# Nanobody swaps against a Flavobacteriales Hpt domain

The target is an Hpt domain-containing protein from a Flavobacteriales bacterium.

Target sequence: MDNAFQQGPVMPVTDLSYLNDLSGGDPAFVVEMIDLFNDKIPEYLQQLENHMLKQDWQEVKALAHTIKPNIDYMGIDNLKEVVRRIEKLAGEETETEEIPALLSKMKEVCSEAIQELRVEADKLR

Starting nanobody, numbered sequentially along the chain: QVQLVESGGGLVQAGGSLRLSCAASGYDGDSEDDGWYRQAPGKERELVAGIIISWDRTYYADSVKGRFTISRDNAKNTVYLQMNSLKPEDTAVYYCAAGGEDGPFPRYWGQGTQVTVSS

In silico complex, binder last:
């Protein structure tokens, strides 16, 4: 029973206004950036999870650092603090028991983002 | 405090080449994205080329693809724009730009360097 009480419209998790402002609304550029995001993010998240399970915290930090601009490009504001928190905790190797929940949130929101971005890219093609 | 300084602009005949440089200082090491923009008289500033280091990816406006190349020398903290086969419509002030800690897209801008391509 996972959404029986949901009543409002689903709010998008992505915001392409940043890419549109940068590119002057060039649809080819926006589509290219979306395709890059959708191609790379699942790989990065899988690697991050694998390193987390091995407690390779410096590698977790490095992957969070790599993911960070991807989150920012696509305007995924829900994850700005999440990805930066993972980077900080992993880099300091402190409170790392928080990282699994943060990664779970990142995977959930990125899955939604990828679906939204496919729809947007199809409109622009 | 991040400072960007462009150089390499000038007057060149159509068909010629120029290489623009953008020397950066004051980075805290977090921004890896760089770009070149241009603004012709009476027009809006437009993206020319960009580089995303973390993705090992470059992008170019359609009007310059195949003629312009962006590159970076990390040891010198300098971004270049090699402009070949220049046309009068490339005449503009060229600006380099860099992202900051809060996002990958432009937070810092250089003062600009004039490129004039004569027919």
């Amino acid at each position: 029973m996972d959404n029986a009480f949901q009543q409002g419209p689903v709010m998008p998790v992505t915001d392409l206004s940043y890419l549109n402002d940068l590119s002057g609304g060039d649809p080819a550029f926006v589509v290219e950036m979306i395709d890059l995001f959708n191609d790379k993010i699942p790989e990065y998240l899988q690697q991050l999870e694998n390193h987390m399970l091995k407690q390779d915290w410096q590698e977790v930090k490095a992957l969070a650092h790599t993911i960070k601009p991807n989150i920012d490009y696509m305007g995924i504001d829900n994850l700005k603090e999440v990805v930066r928190r993972i980077e900080k905790l992993a880099g300091e190797e402190t409170e790392t028991e928080e990282i699994p929940a943060l990664l779970s949130k990142m995977k959930e929101v990125c899955s939604e983002a990828i679906q939204e971005l496919r729809v947007e890219a199809d409109k622009l093609r | 405090q991040v400072q960007l300084v462009e150089s390499g602009g000038g007057l060149v005949q159509a068909g010629g080449s120029l290489r623009l440089s953008c020397a950066a200082s004051g980075y805290d090491g977090d921004s890896e994205d760089d770009g070149w923009y241009r603004q012709a008289p009476g027009k809006e500033r437009e993206l020319v080329a960009g580089i995303i280091i973390s993705w090992d990816r470059t992008y170019y406006a359609d009007s310059v693809k195949g003629r312009f190349t962006i590159s970076r020398d990390n040891a010198k903290n300098t971004v270049y724009l090699q402009m070949n086969s220049l046309k009068p419509e490339d005449t503009a002030v060229y600006y380099c730009a860099a992202g900051g800690e809060d996002g990958p897209f432009p937070r810092y801008w250089g003062q600009g360097t004039q490129v004039t391509v004569s027919s």

All structures and changes in binding described here are computer predictions, not laboratory measurements.

## Contacts around the target's Y18 and N70

The first mutant carries F105I in the binder's CDR3, and computed binding is essentially unchanged. The phenylalanine rests against the target's Y18 and makes a backbone hydrogen bond to it. Isoleucine keeps the packing without that bond, while the binder's W55 loses touch with the target's Y73. An aromatic ring seems unnecessary at 105, but with no gain the starting design stays.

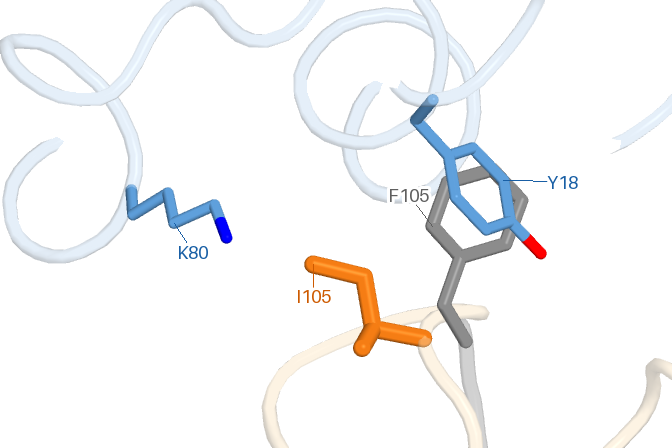
F105I near the target's Y18 and K80, with the old binder laid onto the new pose, the old side chain gray, the new one orange and target residues blue. These views use one predicted model apiece and draw its polar contacts as dashes; the discussion ignores those that don't recur across predictions.

Pairing W55M in CDR2 with P106I in CDR3 ranks about level with the start. The tryptophan lies across the target's M33, L36, F37, N70 and Y73 and hydrogen bonds to N70. Methionine still reaches M33, L36 and N70, but forms no hydrogen bond. The binder's P106 only grazes the target's Y18, and isoleucine makes no lasting contact there. Neither swap is kept.

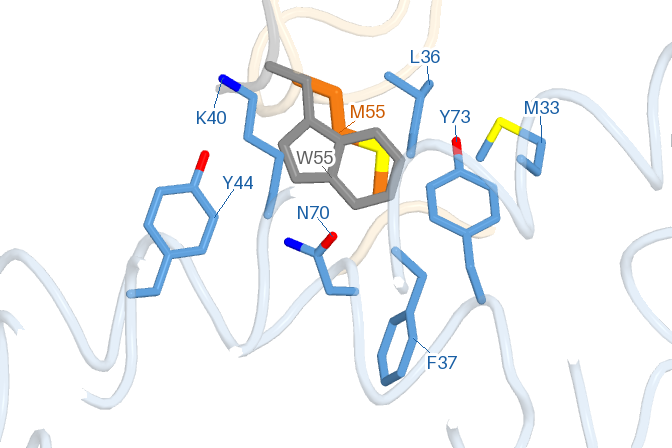
W55M among the target's M33, L36, F37, N70 and Y73.

With W55Y and F105P together, computed binding goes up sharply. Tyrosine covers the target's M33, L36 and N70 and, unlike methionine, preserves a hydrogen bond to N70. Proline still sits against the target's Y18, without the backbone bond, and may stiffen CDR3. The pose also shifts: the binder's E32 now meets the target's P69 and Y73, and hydrogen bonds to Y73 as the binder's D33 gives up its own bond there. The new seating may explain the gain, but neither swap can be credited alone. Both go forward in the best design so far.

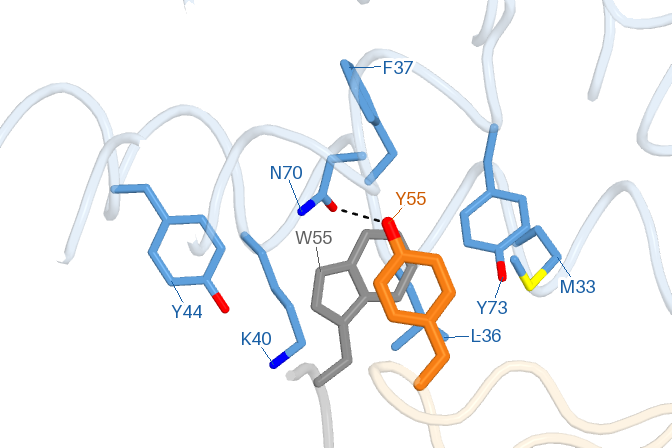
W55Y beside the target's M33, L36, K40 and N70.

## The face bearing K68, P69 and Y73

A mutant combining E32Y in CDR1 with Y59V in CDR2 ranks worse than the best design so far. Tyrosine at 32 stays on the target's P69 but leaves Y73, hydrogen bonding to D72 and R84 instead. At 59, the smaller valine holds the target's F29 but no longer reaches L22. The binder's D62 also ends up near the target's D26, bringing negative charges together. Any of these changes could outweigh the new hydrogen bonds, and both swaps are dropped.

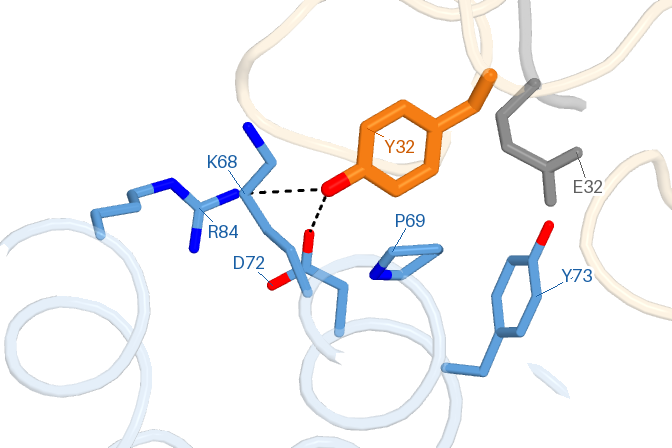
E32Y with the target's P69, D72, Y73 and R84.

E101F, in CDR3, underperforms badly in silico. The glutamate only brushes the target's H65 and K68, and the mutant has no reliable pose, so the contacts cannot explain the loss. Possibly an acid suits the neighbourhood of that lysine better than a greasy ring does. The glutamate stays.

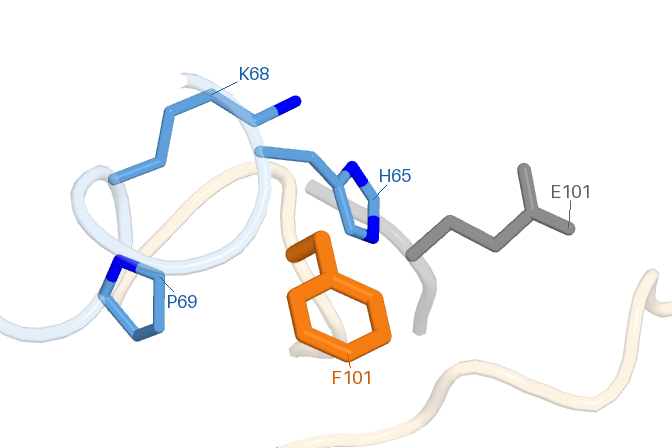
E101F near the target's H65, K68 and P69, with the mutant laid onto the earlier design's pose.

## The hydrophobic patch and the neighbouring tyrosines

The CDR2 swap I52V outperforms the best design so far in silico. Isoleucine touches the target's F29, M33 and Y73; valine, shorter by a carbon, lets go of F29 and keeps the others. The gains appear in CDR3, where the binder's D102 forms salt bridges with the target's K68 and R84 and the binder's P104 settles against the target's P69. A smaller side chain that is still hydrophobic may let the whole nanobody sit more comfortably. V52 is carried forward.

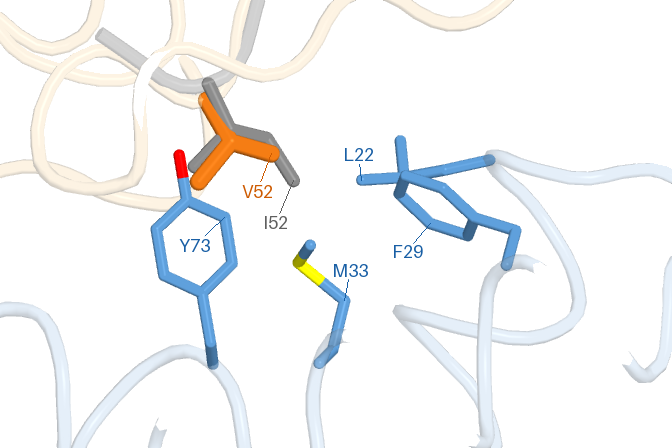
I52V facing the target's F29, M33 and Y73.

R57V, also in CDR2, leaves computed binding about where it is. The arginine lies along the target's E32 and M33 and forms a salt bridge with that glutamate. Valine cannot pair with the charge, but it touches both residues and adds the target's F29, which the binder's V52 now reaches too. In this background the extra packing may offset the lost bridge. The design keeps R57.

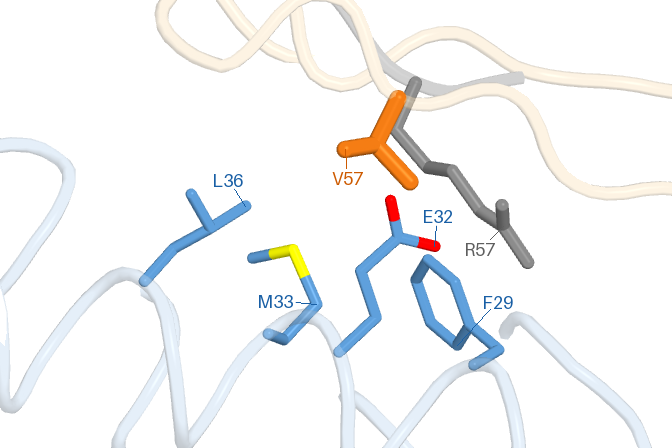
R57V against the target's F29, E32, M33 and L36.

Lengthening a CDR1 acid with D33E sends computed binding steeply down. The aspartate fits against the target's Y18 and Y73 and hydrogen bonds to Y18. Glutamate hydrogen bonds to both tyrosines and reaches the target's L22, which looks attractive locally. Elsewhere, though, the binder's E32 loses its bond to the target's Y73, Y55 comes off the target's K40, and D102 loses its bridge to the target's K68. The extra length probably disturbs the fit of the surrounding loops, and the swap is discarded.

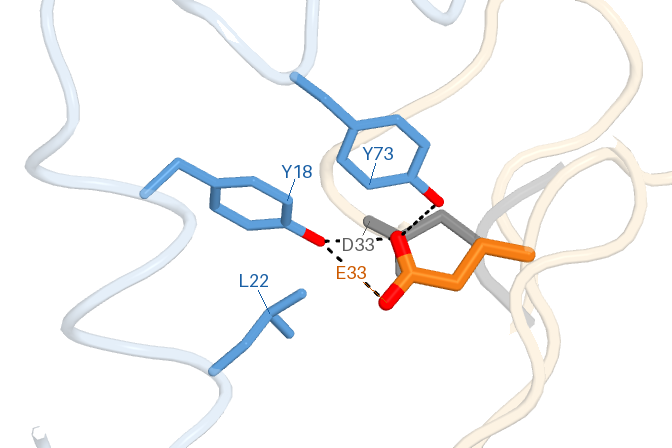
D33E among the target's Y18, L22 and Y73.

S54I, in CDR2, ranks better than the best design so far. Serine scarcely reaches the target's P69, whereas isoleucine fits against P69, N70 and Y73. The binder's D30 also gains contact with the target's H65. A branched hydrocarbon is a good partner for proline and tyrosine rings, and it likely covers surface that the small, polar serine leaves unused. I54 joins the design.

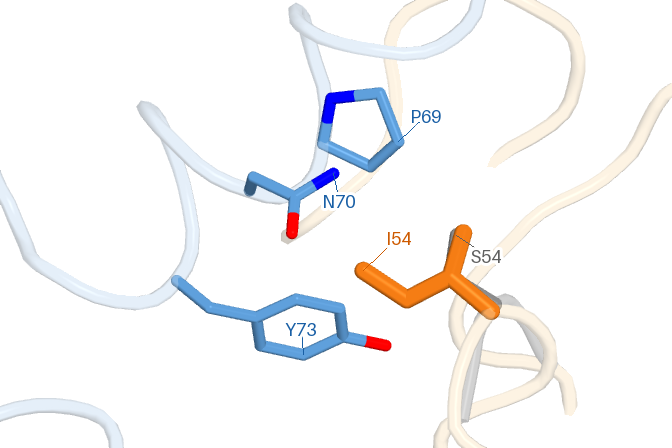
S54I next to the target's P69, N70 and Y73.

Computed binding goes down a long way with Y59M. The tyrosine leans on the target's L22 and F29, and methionine keeps both while adding S23, so the local contacts show little reason for the drop. Farther off, the binder's D30 leaves the target's H65, and the binder's E32 trades its hydrogen bond to the target's Y73 for one involving the backbone. A rigid ring may brace the pose in a way a flexible chain cannot. Y59 is retained.

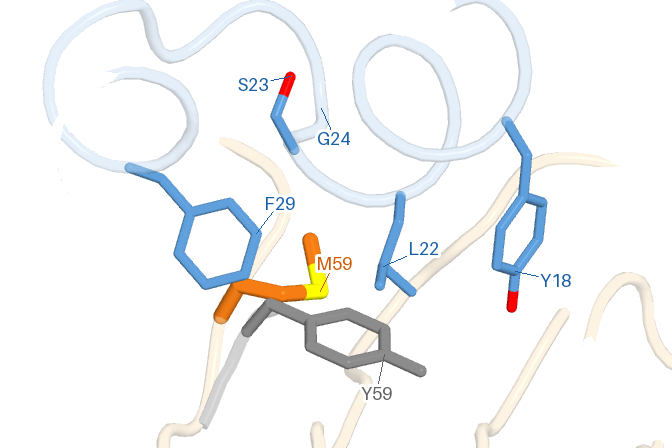
Y59M with the target's L22, S23 and F29.

## The charged flanks

The double mutant R57G and P105R ranks far worse. The binder's R57 now lies along the target's E32, M33 and L36, still bridging to the glutamate, and glycine holds none of this. Arginine at 105 stays against the target's Y18 and adds a salt bridge to D21. However, the pose shifts, and the binder's E32 comes away from the target's P69 and Y73. The new ion pair does not rescue the mutant, though the loss cannot be assigned to either swap alone. Neither is adopted.

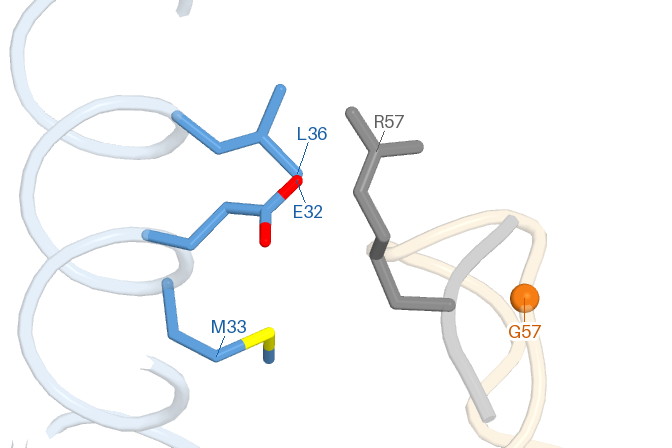
R57G by the target's E32, M33 and L36.

R57V returns, now with I54 in place, and this time it underperforms heavily in silico. Valine touches the target's F29, E32 and M33 as before, without the arginine's salt bridge or its contact with L36. Now CDR1 suffers too: the binder's E32 loses its hydrogen bond to the target's Y73 and sits near the like-charged D72, while the binder's D33 loosens from the target's Y18 and Y73. Since S54I is the only difference between the backgrounds, the fit with I54 appears to depend more on the arginine, which stays.

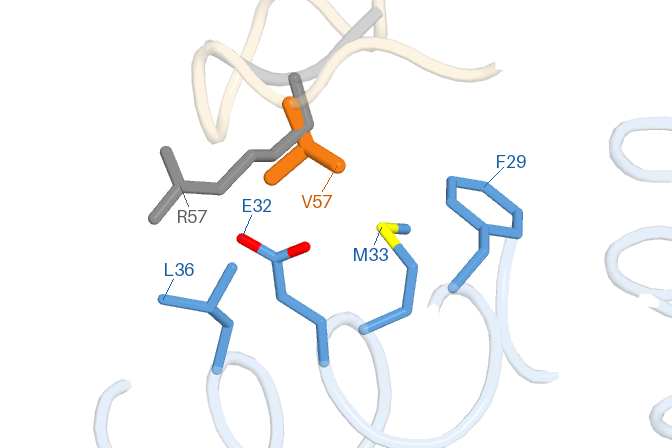
R57V in the I54 background, with the target's F29, E32, M33 and L36.

Repeating E101F on the best design so far also ranks far worse. Here the glutamate rests on the target's H65 and forms a salt bridge with K68, despite the nearby negative charge of E87. Phenylalanine gives that up for a glancing contact with the target's D72, and the binder's D30 and E32 lose their hydrogen bonds to the target's H65 and Y73. The swap was also costly before this bridge appeared, so a broader preference for the acid is the likelier reading. E101 remains.

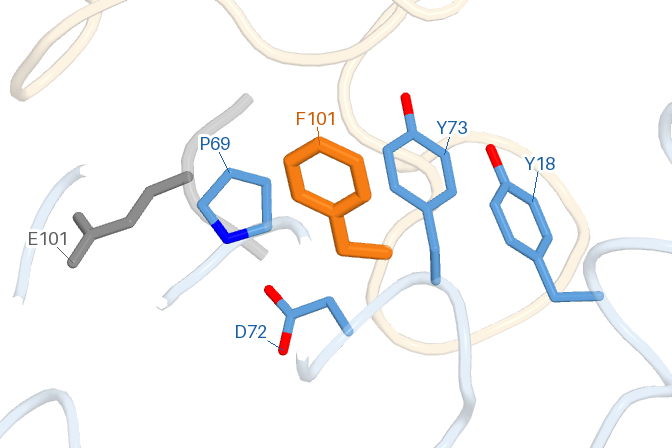
E101F with the target's Y18, P69, D72 and Y73, the old binder laid onto the new pose.

## The surface around Y73

D33N removes a charge from CDR1 at nearly constant size, and computed binding goes down. Asparagine keeps the hydrogen bond to the target's Y18, the backbone bond to Y73 and the packing on Y73, but no longer packs against Y18. The binder's L47, D102 and P104 also lose their contacts with the target's L22, K68 and P69, respectively. Taken with D33E, this suggests that both length and charge matter here, and the aspartate is kept.

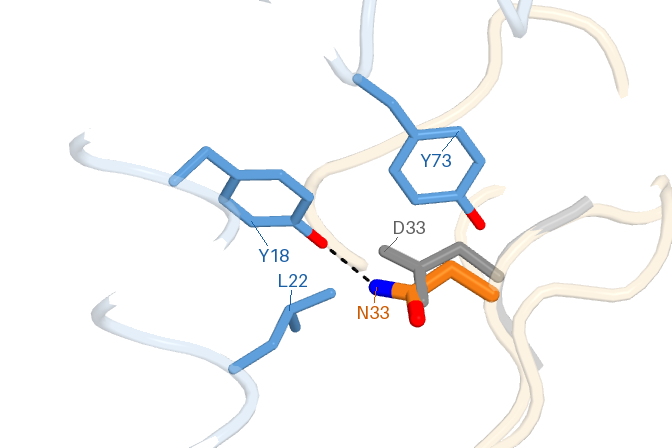
D33N near the target's Y18, L22 and Y73.

V52D, in CDR2, underperforms severely in silico. Valine nestles against the target's M33 and Y73, while the aspartate mutant yields no trustworthy pose from which to read contacts. Burying a carboxylate on this largely hydrophobic surface would probably strip it of water without offering a partner charge. The valine stays.

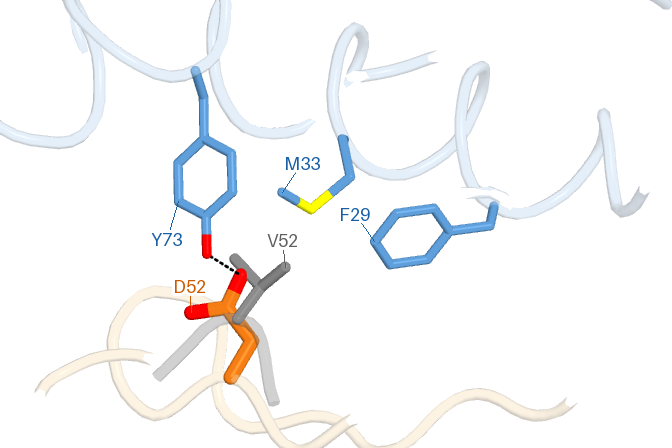
V52D at the target's F29, M33 and Y73.

## What this target wants from a binder

The best design overall carries I52V, S54I, W55Y and F105P. It ranks far better than the start, and its interface is predicted with confidence.

Final sequence: QVQLVESGGGLVQAGGSLRLSCAASGYDGDSEDDGWYRQAPGKERELVAGIVIIYDRTYYADSVKGRFTISRDNAKNTVYLQMNSLKPEDTAVYYCAAGGEDGPPPRYWGQGTQVTVSS

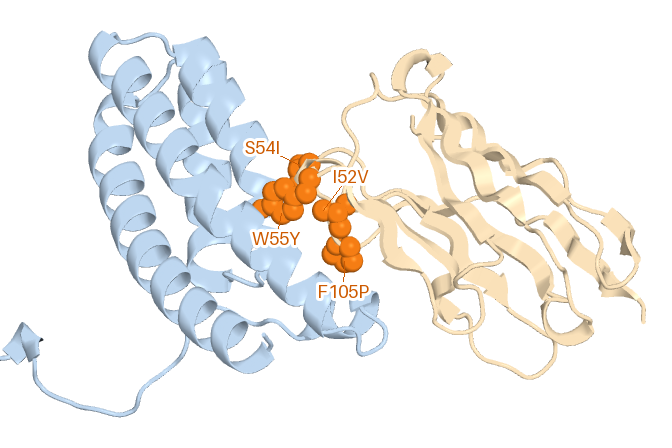
The final complex, with the target pale blue, the binder pale orange and side chains that differ from the start as orange spheres.

The predictions favor a closely fitted, mostly hydrophobic CDR2. That means a small nonpolar side chain at 52 against the target's M33 and Y73, and a branched one at 54 over P69, N70 and Y73. Tyrosine at 55 covers the target's M33, L36 and K40 while hydrogen bonding to N70, and tyrosine at 59 rests on L22 and F29. In CDR3, prolines at 104 and 105 lie against the target's Y18, though the swaps to Y55 and P105 are supported only as a pair.

Around this core, the predictions favor keeping the charged residues. The binder's D33 and E32 engage the target's Y18 and Y73, and the hydrogen bond from E32 to Y73 disappears in several of the poorer mutants. The binder's E101 and D102 meet the target's K68, with D102 also reaching R84. Once I54 is present, the binder's R57 is preferred opposite the target's E32.

The changes to avoid, by these predictions, are an acid at 52, a longer or neutral residue at 33, methionine at 59, phenylalanine at 101, and shortening R57 alongside I54. Extra contacts at the swapped residue are a poor guide on their own, because computed binding often follows what happens across the rest of the interface.